The target is UPF0102 protein A2Y75_05865 from Actinomycetota.

Target sequence: MRNMGLRQIGIAGEDKACRFLRWHGYHILERNYRSPFGELDIIASRGKWLVFCEVKARSSGERDMALAAVDGTRQQRMARAASHYLSAKGNNEKDCRFDVIALLKDGAKWRIEHVKDAFEVSQS

Starting minibinder sequence: ELSIREVAREMKRRGIKEPVDTLTYDGTTVEFYNVDAGNRSYTLAVKRFRDKSGREREVYFLFRRRRR

Structure prediction before any mutation:
Amino acid sequence: MRNMGLRQIGIAGEDKACRFLRWHGYHILERNYRSPFGELDIIASRGKWLVFCEVKARSSGERDMALAAVDGTRQQRMARAASHYLSAKGNNEKDCRFDVIALLKDGAKWRIEHVKDAFEVSQS
Amino acid sequence: ELSIREVAREMKRRGIKEPVDTLTYDGTTVEFYNVDAGNRSYTLAVKRFRDKSGREREVYFLFRRRRR
Repeated sequence: MRNMGLRQIGIAGEDKACRFLRWHGYHILERNYRSPFGELDIIASRGKWLVFCEVKARSSGERDMALAAVDGTRQQRMARAASHYLSAKGNNEKDCRFDVIALLKDGAKWRIEHVKDAFEVSQS
Repeated sequence: ELSIREVAREMKRRGIKEPVDTLTYDGTTVEFYNVDAGNRSYTLAVKRFRDKSGREREVYFLFRRRRR
């Protein structure tokens, strides 16, 4: 049952995350950005910030911010996708960061938590 | 907290030449450099490409690391 909800969240959850970002002043640059080396759910900008986002769903029983953490393999794929985006599209200097948009199921509703600077570019 | 230009200047001042990661795609390179300054760590992404006039260009992107 919960896996079916998470699969549906992939489509509707991304829409919710994009609306959330727009309401907070972000311009959505890319959705479902794919590269030969990895992918990113959302790329957005606000002022000097260029933000690479992952959208994650959490059950109502999972309130630990650590569950918004992105494992090392996923981090590497996101960093490689970001590098590819910069190679293709980055024309102006930006401060960059990786964020997670956590969707928390709260009964029949979803709450959104924006975890800024969720992880750093891997350094080995 | 340093700005993008300050981190780039520090990288050059220290002679940091070895990227921790490099991507080349369609004639453009993006190299990642770790730069430690004060009690903070930075990762500077340096995009190198040739513009329409044939001039080589660099564009910098700054990823901040957590405070130590």

Every structure and outcome here reflects a computed view of the interface, and none is a laboratory measurement.

## Candidate 1: Strand 4 and beyond

What happens when the binder takes the swaps L62Y and R66H?

Result: The candidate is a far poorer predicted binder than the starting design. Binder L62, in strand 4, pairs its backbone with target K94 and C96, while loop residue R66 rests against target E120 and makes a backbone hydrogen bond to it. With tyrosine and histidine, the binder cannot be placed reliably, and either swap could be responsible.

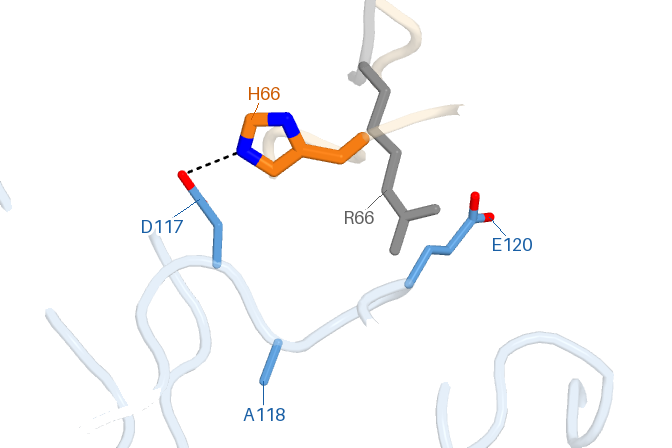
R66H near target D117, A118 and E120, with the old side chain gray, the new one orange and target residues blue. Throughout, dashed lines are the polar contacts of just the one model drawn; some don't hold up in repeat predictions, and the text doesn't count them.

## Candidate 2: Positions 25 and 58

How does the binder fare with Y25A in strand 1 and E58V in strand 4?

Result: It is predicted to bind more tightly and becomes the running best. Binder Y25 lies against target H84, whereas alanine only grazes target H84 and S87. Position 58 has no lasting contact before or after. A small side chain may fit better beside this target helix, but the swaps are not tested separately.

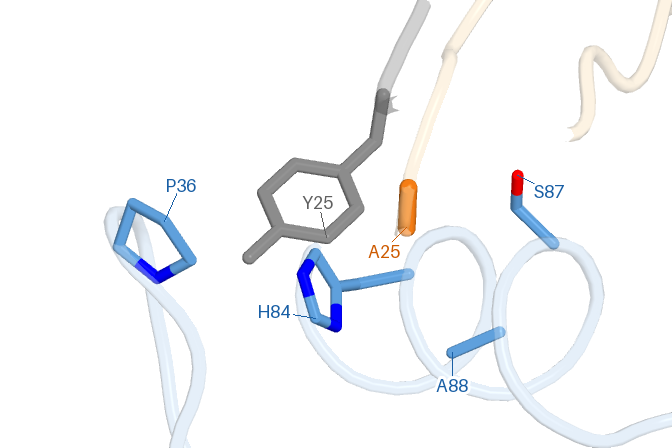
Y25A beside target H84, S87 and A88.

## Candidate 3: Two new charges

What do I4D in helix 1 and Y60R in strand 4 do?

Result: The predicted effect is strongly negative. Binder I4 lies along target E93, K94 and D95, and binder Y60 meets E93 while pairing its backbone with K94. The candidate has no dependable placement. Even charged target side chains have nonpolar stems, so losing hydrophobic cover may contribute.

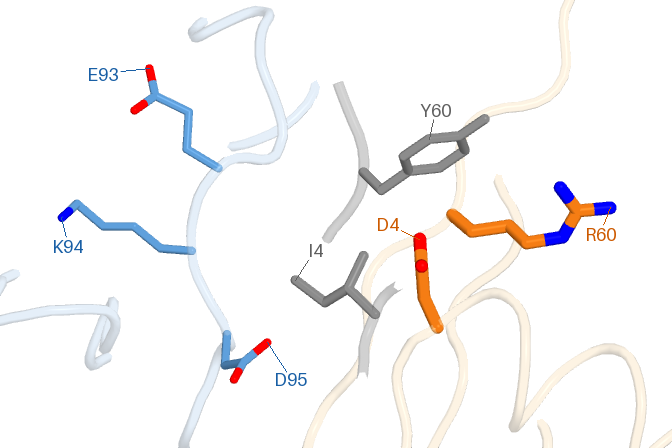
I4D and Y60R with target E93, K94 and D95.

## Candidate 4: Along strand 4

What follows from V59H together with F63V?

Result: The pair is predicted to diminish binding greatly. Binder V59 sits against the target's N91–E93 loop, and binder F63 nestles among target F52, L86, C96 and F98. No convincing complex emerges after the swaps. Valine is probably too small for that hydrophobic patch, though the histidine may also matter.

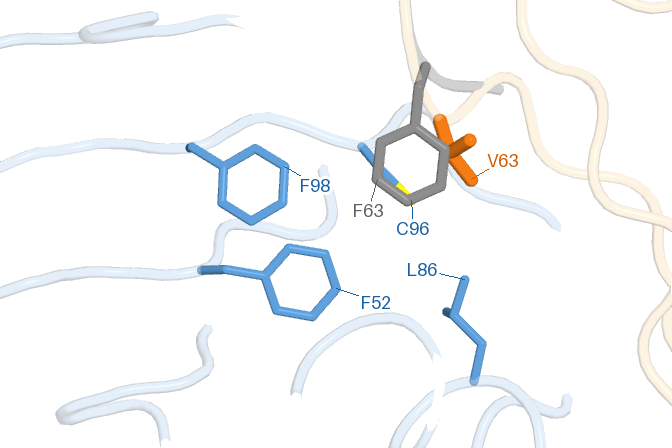
F63V, overlaid on the earlier pose, among target F52, L86, C96 and F98.

## Candidate 5: Two hydroxyls

Where do F49Y in strand 3 and R57S in strand 4 leave the design?

Result: Predicted binding is essentially unchanged, and neither swap is kept. Both original residues only brush target N91. Tyrosine keeps that light touch and serine makes no consistent contact, so little seems to be at stake.

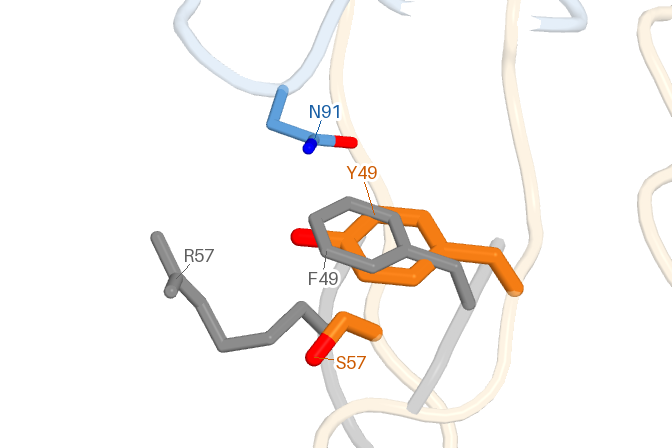
F49Y and R57S near target N91.

## Candidate 6: Positions 61 and 65

What if strand 4 receives F61A and R65N?

Result: This candidate is predicted to bind far more weakly. The ring of binder F61 fits against target L86, G90, K94 and C96, while binder R65 meets target Q123. Afterward the binder's placement is uncertain. Alanine would plausibly leave a cavity, although its effect cannot be separated from that of R65N.

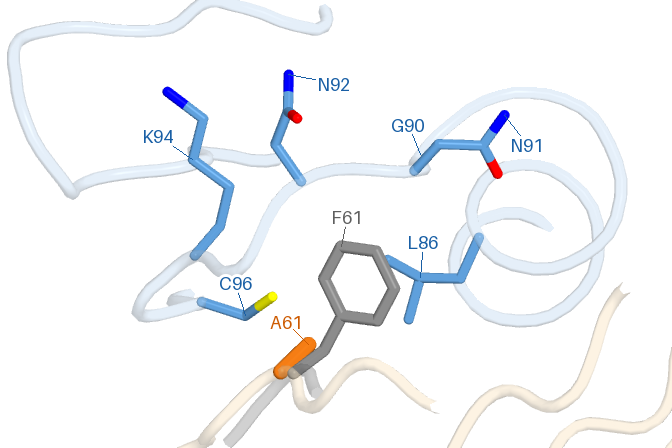
F61A with target L86, G90, K94 and C96.

## Candidate 7: Positions 47 and 60

How do K47R in strand 3 and Y60E in strand 4 play out?

Result: They make a much poorer predicted binder. Binder K47 donates hydrogen bonds to the backbone of target L86, S87 and G90, where a helix ends and offers carbonyl oxygens to a positive group. The candidate finds no reliable fit. Arginine's broader tip may suit that site poorly, or the glutamate replacing binder Y60 may repel its neighbor, target E93.

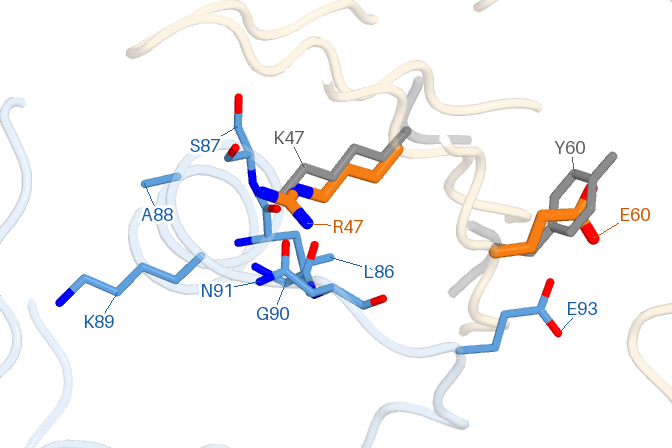
K47R and Y60E, overlaid on the earlier pose, near target L86, S87, G90 and E93.

## Candidate 8: A charge reversal

What does D21R, in strand 1, do alone?

Result: Its predicted effect is negative. Binder D21 has no persistent contact in the running best, but arginine brings a positive charge close to target R80, suggesting repulsion. Elsewhere, binder K47 gains a hydrogen bond to target N91, and binder R5 loses its salt bridge with target E93.

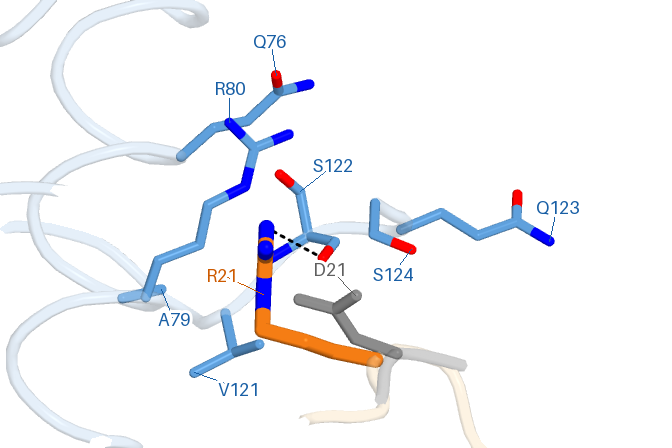
D21R near target Q76, A79 and R80, with the old binder overlaid on the new pose.

## Candidate 9: Two aspartates

What comes of D26I in a loop and D36A in strand 2?

Result: Together they are predicted to boost binding, and both join the running best. Neither position engages the target steadily, before or after. Binder K47 gains the same hydrogen bond and R5 loses the same salt bridge as in candidate 8, so the contacts do not explain the gain.

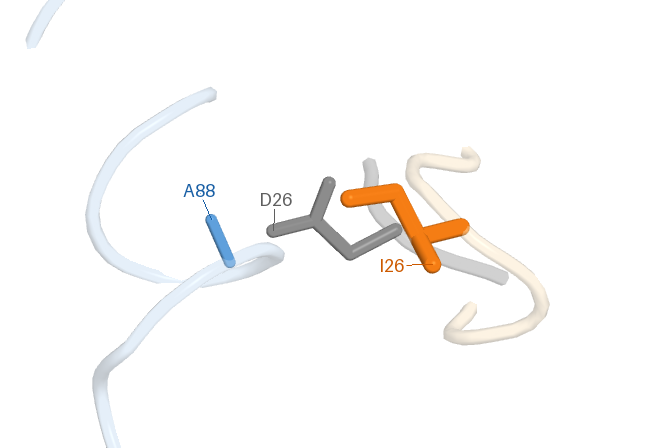
D26I shown with target A88.

## Candidate 10: A larger ring

How does strand 4 respond to F63W?

Result: Binding is predicted to be far weaker. Binder F63 contacts target F52, L86, C96, F98 and V121, and with tryptophan no trustworthy arrangement appears. Since the side chain remains aromatic, size or shape is the likely problem.

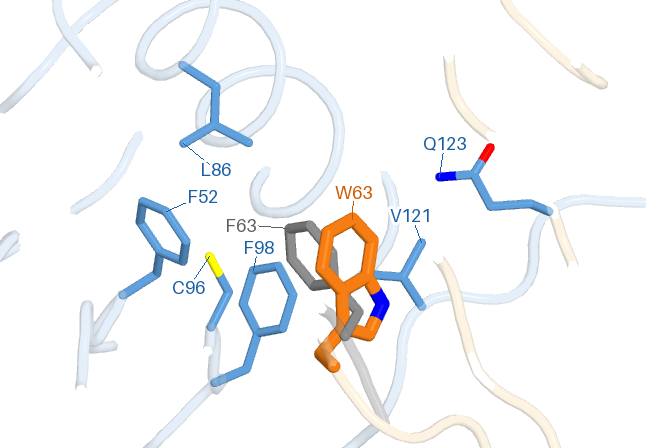
F63W, overlaid on the earlier pose, among target F52, L86, C96, F98 and V121.

## Candidate 11: Positions 23 and 45

What about L23V in strand 1 with A45Q in strand 3?

Result: The predicted effect is large and negative. Binder L23 leans on target S83 and H84, and binder A45 just reaches target L86. The altered binder has no well-defined position. Valine could lose useful contact, or the longer, polar glutamine could crowd that target leucine.

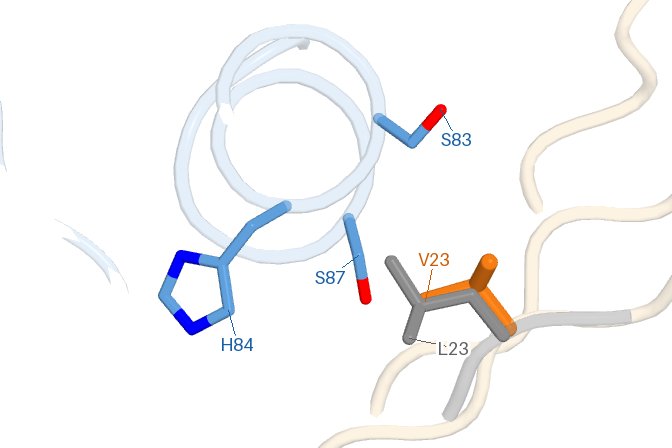
L23V, overlaid on the earlier pose, beside target S83, H84 and S87.

## Candidate 12: Positions 25 and 62

Which way do A25L in strand 1 and L62E in strand 4 move the design?

Result: They are predicted to diminish binding sharply. Binder A25 makes a backbone hydrogen bond to target S87, and binder L62 pairs with target K94 and C96. The new complex is too uncertain to interpret. Leucine might obstruct the approach to the helix, or glutamate, a weak strand former, might unsettle the pairing.

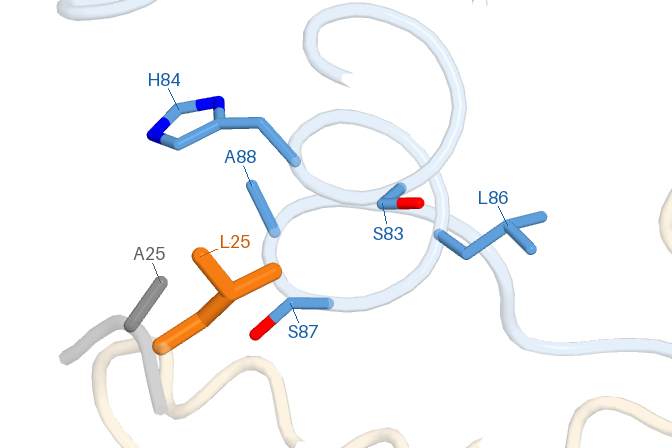
A25L, overlaid on the earlier pose, near target H84, S87 and A88.

## Candidate 13: Position 23 alone

What does L23V do by itself?

Result: It yields a better predicted binder and is carried forward. Valine keeps the contact with target S83 and gives up H84. Binder A25 now settles against target S87 and A88, and binder R5 regains its salt bridge with target E93. The shorter, branched side chain may let strand 1 sit more snugly. This points to A45Q, alone or in combination, as the trouble in candidate 11.

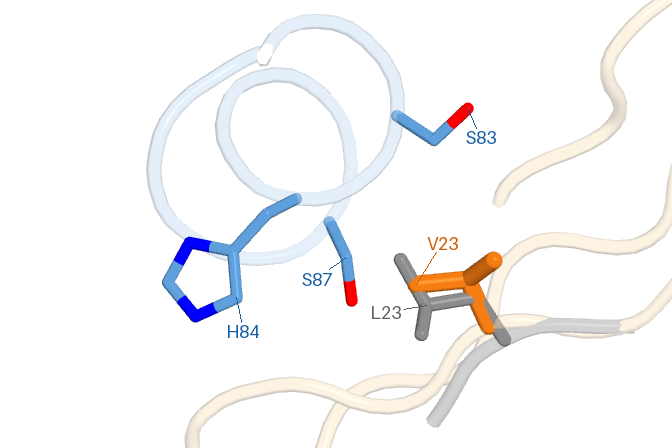
L23V beside target S83, H84 and S87.

## Candidate 14: An amide at 59

What is the effect of V59Q in strand 4?

Result: The design is predicted to bind much more weakly. Glutamine retains valine's contact with target E93 and adds a hydrogen bond to the backbone of target N91. Binder D21 and V23 gain contacts with target R80, but binder A25 loses its hold on target H84 and S87. The new bond may come at the price of reseating strand 1.

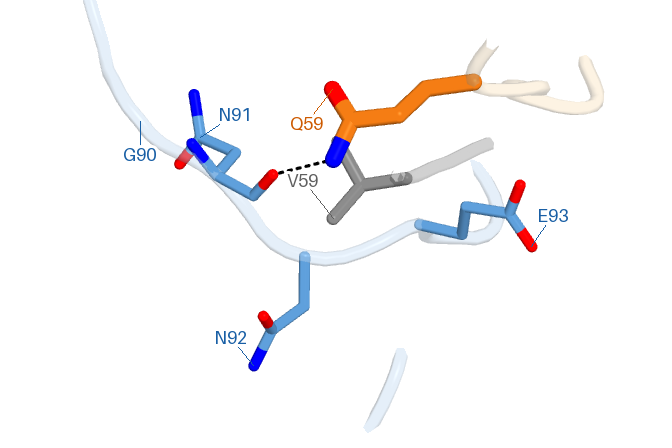
V59Q with target G90, N91, N92 and E93.

## Candidate 15: Positions 58 and 66

What happens with V58L in strand 4 and R66S in the loop after it?

Result: A far poorer predicted binder emerges. Position 58 loses a faint touch on target E93, and position 66 loses both its packing and its backbone hydrogen bond with target E120. Binder A25 and K47 also lose packing around the end of the target helix. Releasing E120 is a plausible cause, but it is not isolated.

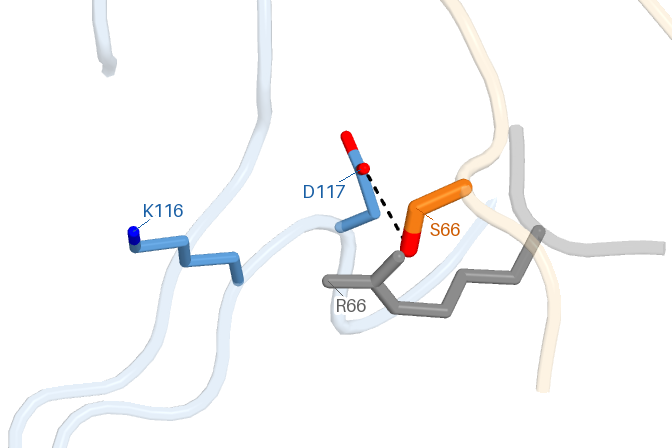
R66S near target K116 and D117, with the old binder overlaid on the new pose.

## Candidate 16: Positions 5 and 63

How do R5K in helix 1 and F63Y in strand 4 compare with the running best?

Result: Their predicted effect is heavily negative. Lysine does not keep arginine's salt bridge with target E93. The binder shifts, and its residue 63 leaves the hydrophobic patch to skim target G72. Burying a hydroxyl in that patch may be costly, though R5K could share the blame.

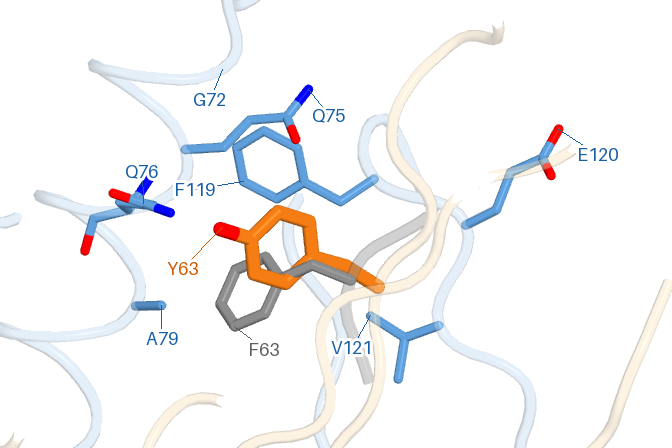
F63Y near target G72, Q75 and F119, with the old binder overlaid on the new pose.

## Candidate 17: Positions 20 and 61

What do V20I in strand 1 and F61Y in strand 4 bring?

Result: The candidate is predicted to bind more weakly. Position 20 trades a glancing contact with target S124 for a firmer one with Q123. Tyrosine keeps the ring's contacts and hydrogen-bonds to the backbone of target G90 and N91. However, binder K47 loses its packing against G90 and its bond to N91, and binder Y60 unpairs from target K94. The hydroxyl may compete with binder K47 for the loop.

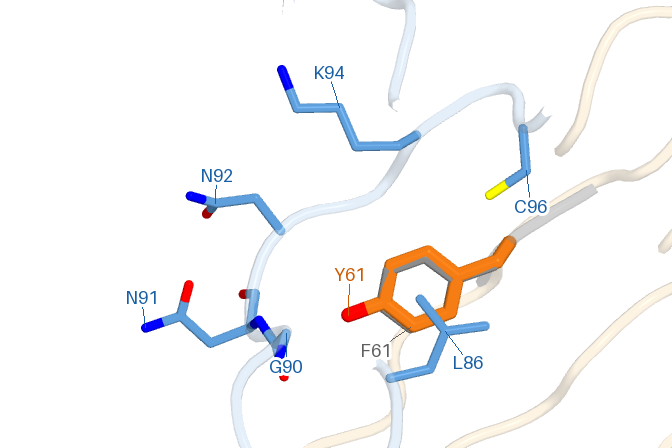
F61Y among target L86, G90, N91, N92, K94 and C96.

## Candidate 18: Positions 47 and 61

What if K47Y adds a ring to strand 3 while F61I removes one from strand 4?

Result: The combination is predicted to diminish binding severely. Binder K47 and F61 both engage the region around target L86 and G90, and without them no credible placement is found. Tyrosine lacks lysine's charge and isoleucine lacks a flat aromatic face, so either could contribute.

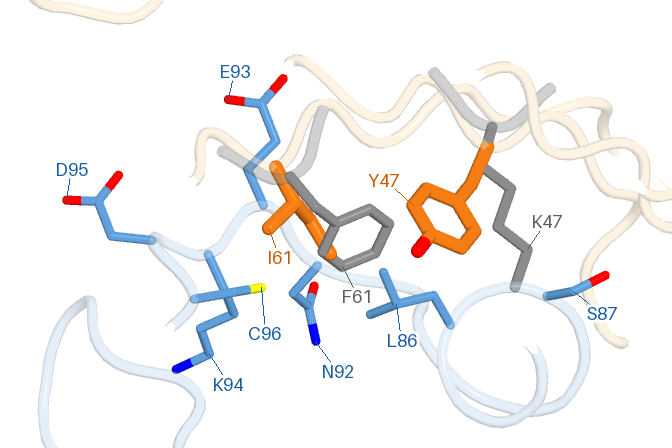
K47Y and F61I, overlaid on the earlier pose, near target L86, S87, K94 and C96.

## Candidate 19: Along strand 3

How does the binder respond to K47H and F49L?

Result: It becomes a much poorer predicted binder. Binder K47 caps the target helix and bonds to target N91, against which binder F49 now rests. The swaps leave the binding arrangement unresolved. Histidine, shorter and mostly neutral, probably cannot reproduce the cap, and losing the phenyl ring may add to the cost.

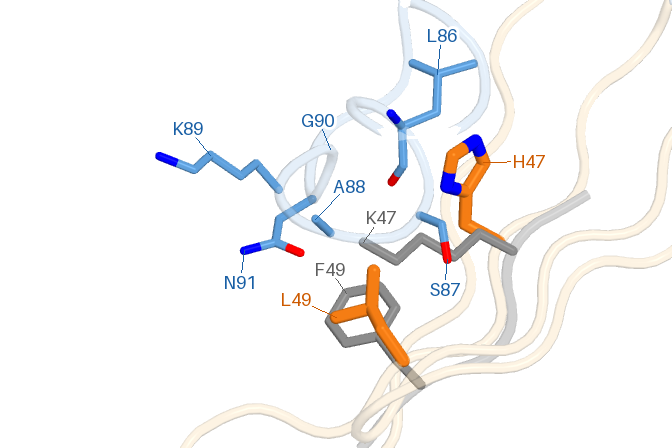
K47H and F49L, overlaid on the earlier pose, near target L86, S87, G90 and N91.

## What this target wants

The best design is candidate 13, which carries L23V, Y25A, D26I, D36A and E58V and is a far better predicted binder than the start.

Final sequence: ELSIREVAREMKRRGIKEPVDTVTAIGTTVEFYNVAAGNRSYTLAVKRFRDKSGRERVVYFLFRRRRR

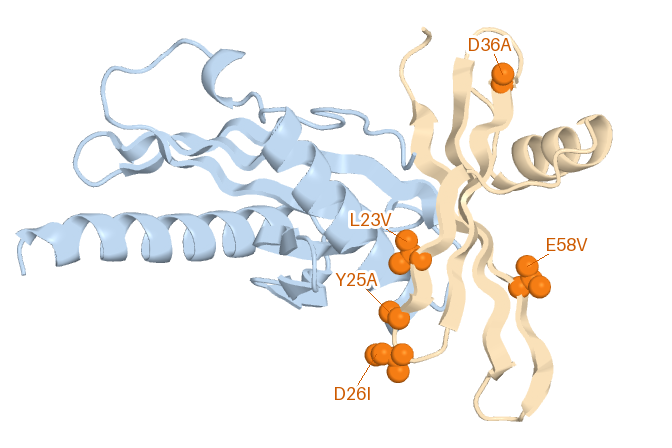
The final complex, with the target pale blue, the binder pale orange and side chains that differ from the start as orange spheres.

The predictions favor a binder whose strand 4 pairs with target K94 and C96 through the backbone of Y60 and L62. Phenylalanines at binder positions 61 and 63 cover the hydrophobic surface around target L86 and C96, and lysine at 47 caps the target helix. Around this core, binder I4, R5 and R64 engage target E93–D95, and binder R66 holds target E120. Many of these preferences are inferred from paired swaps.

Along the target helix, the predictions favor compact side chains, with valine at binder position 23 and alanine at 25. Single swaps argue against tryptophan at 63, glutamine at 59 and arginine at 21, and glutamine at 45 also looks unfavorable. New hydrogen bonds to the backbone of the target's G90–N91 loop deserve caution, since they accompany lost contacts elsewhere and weaker predicted binding.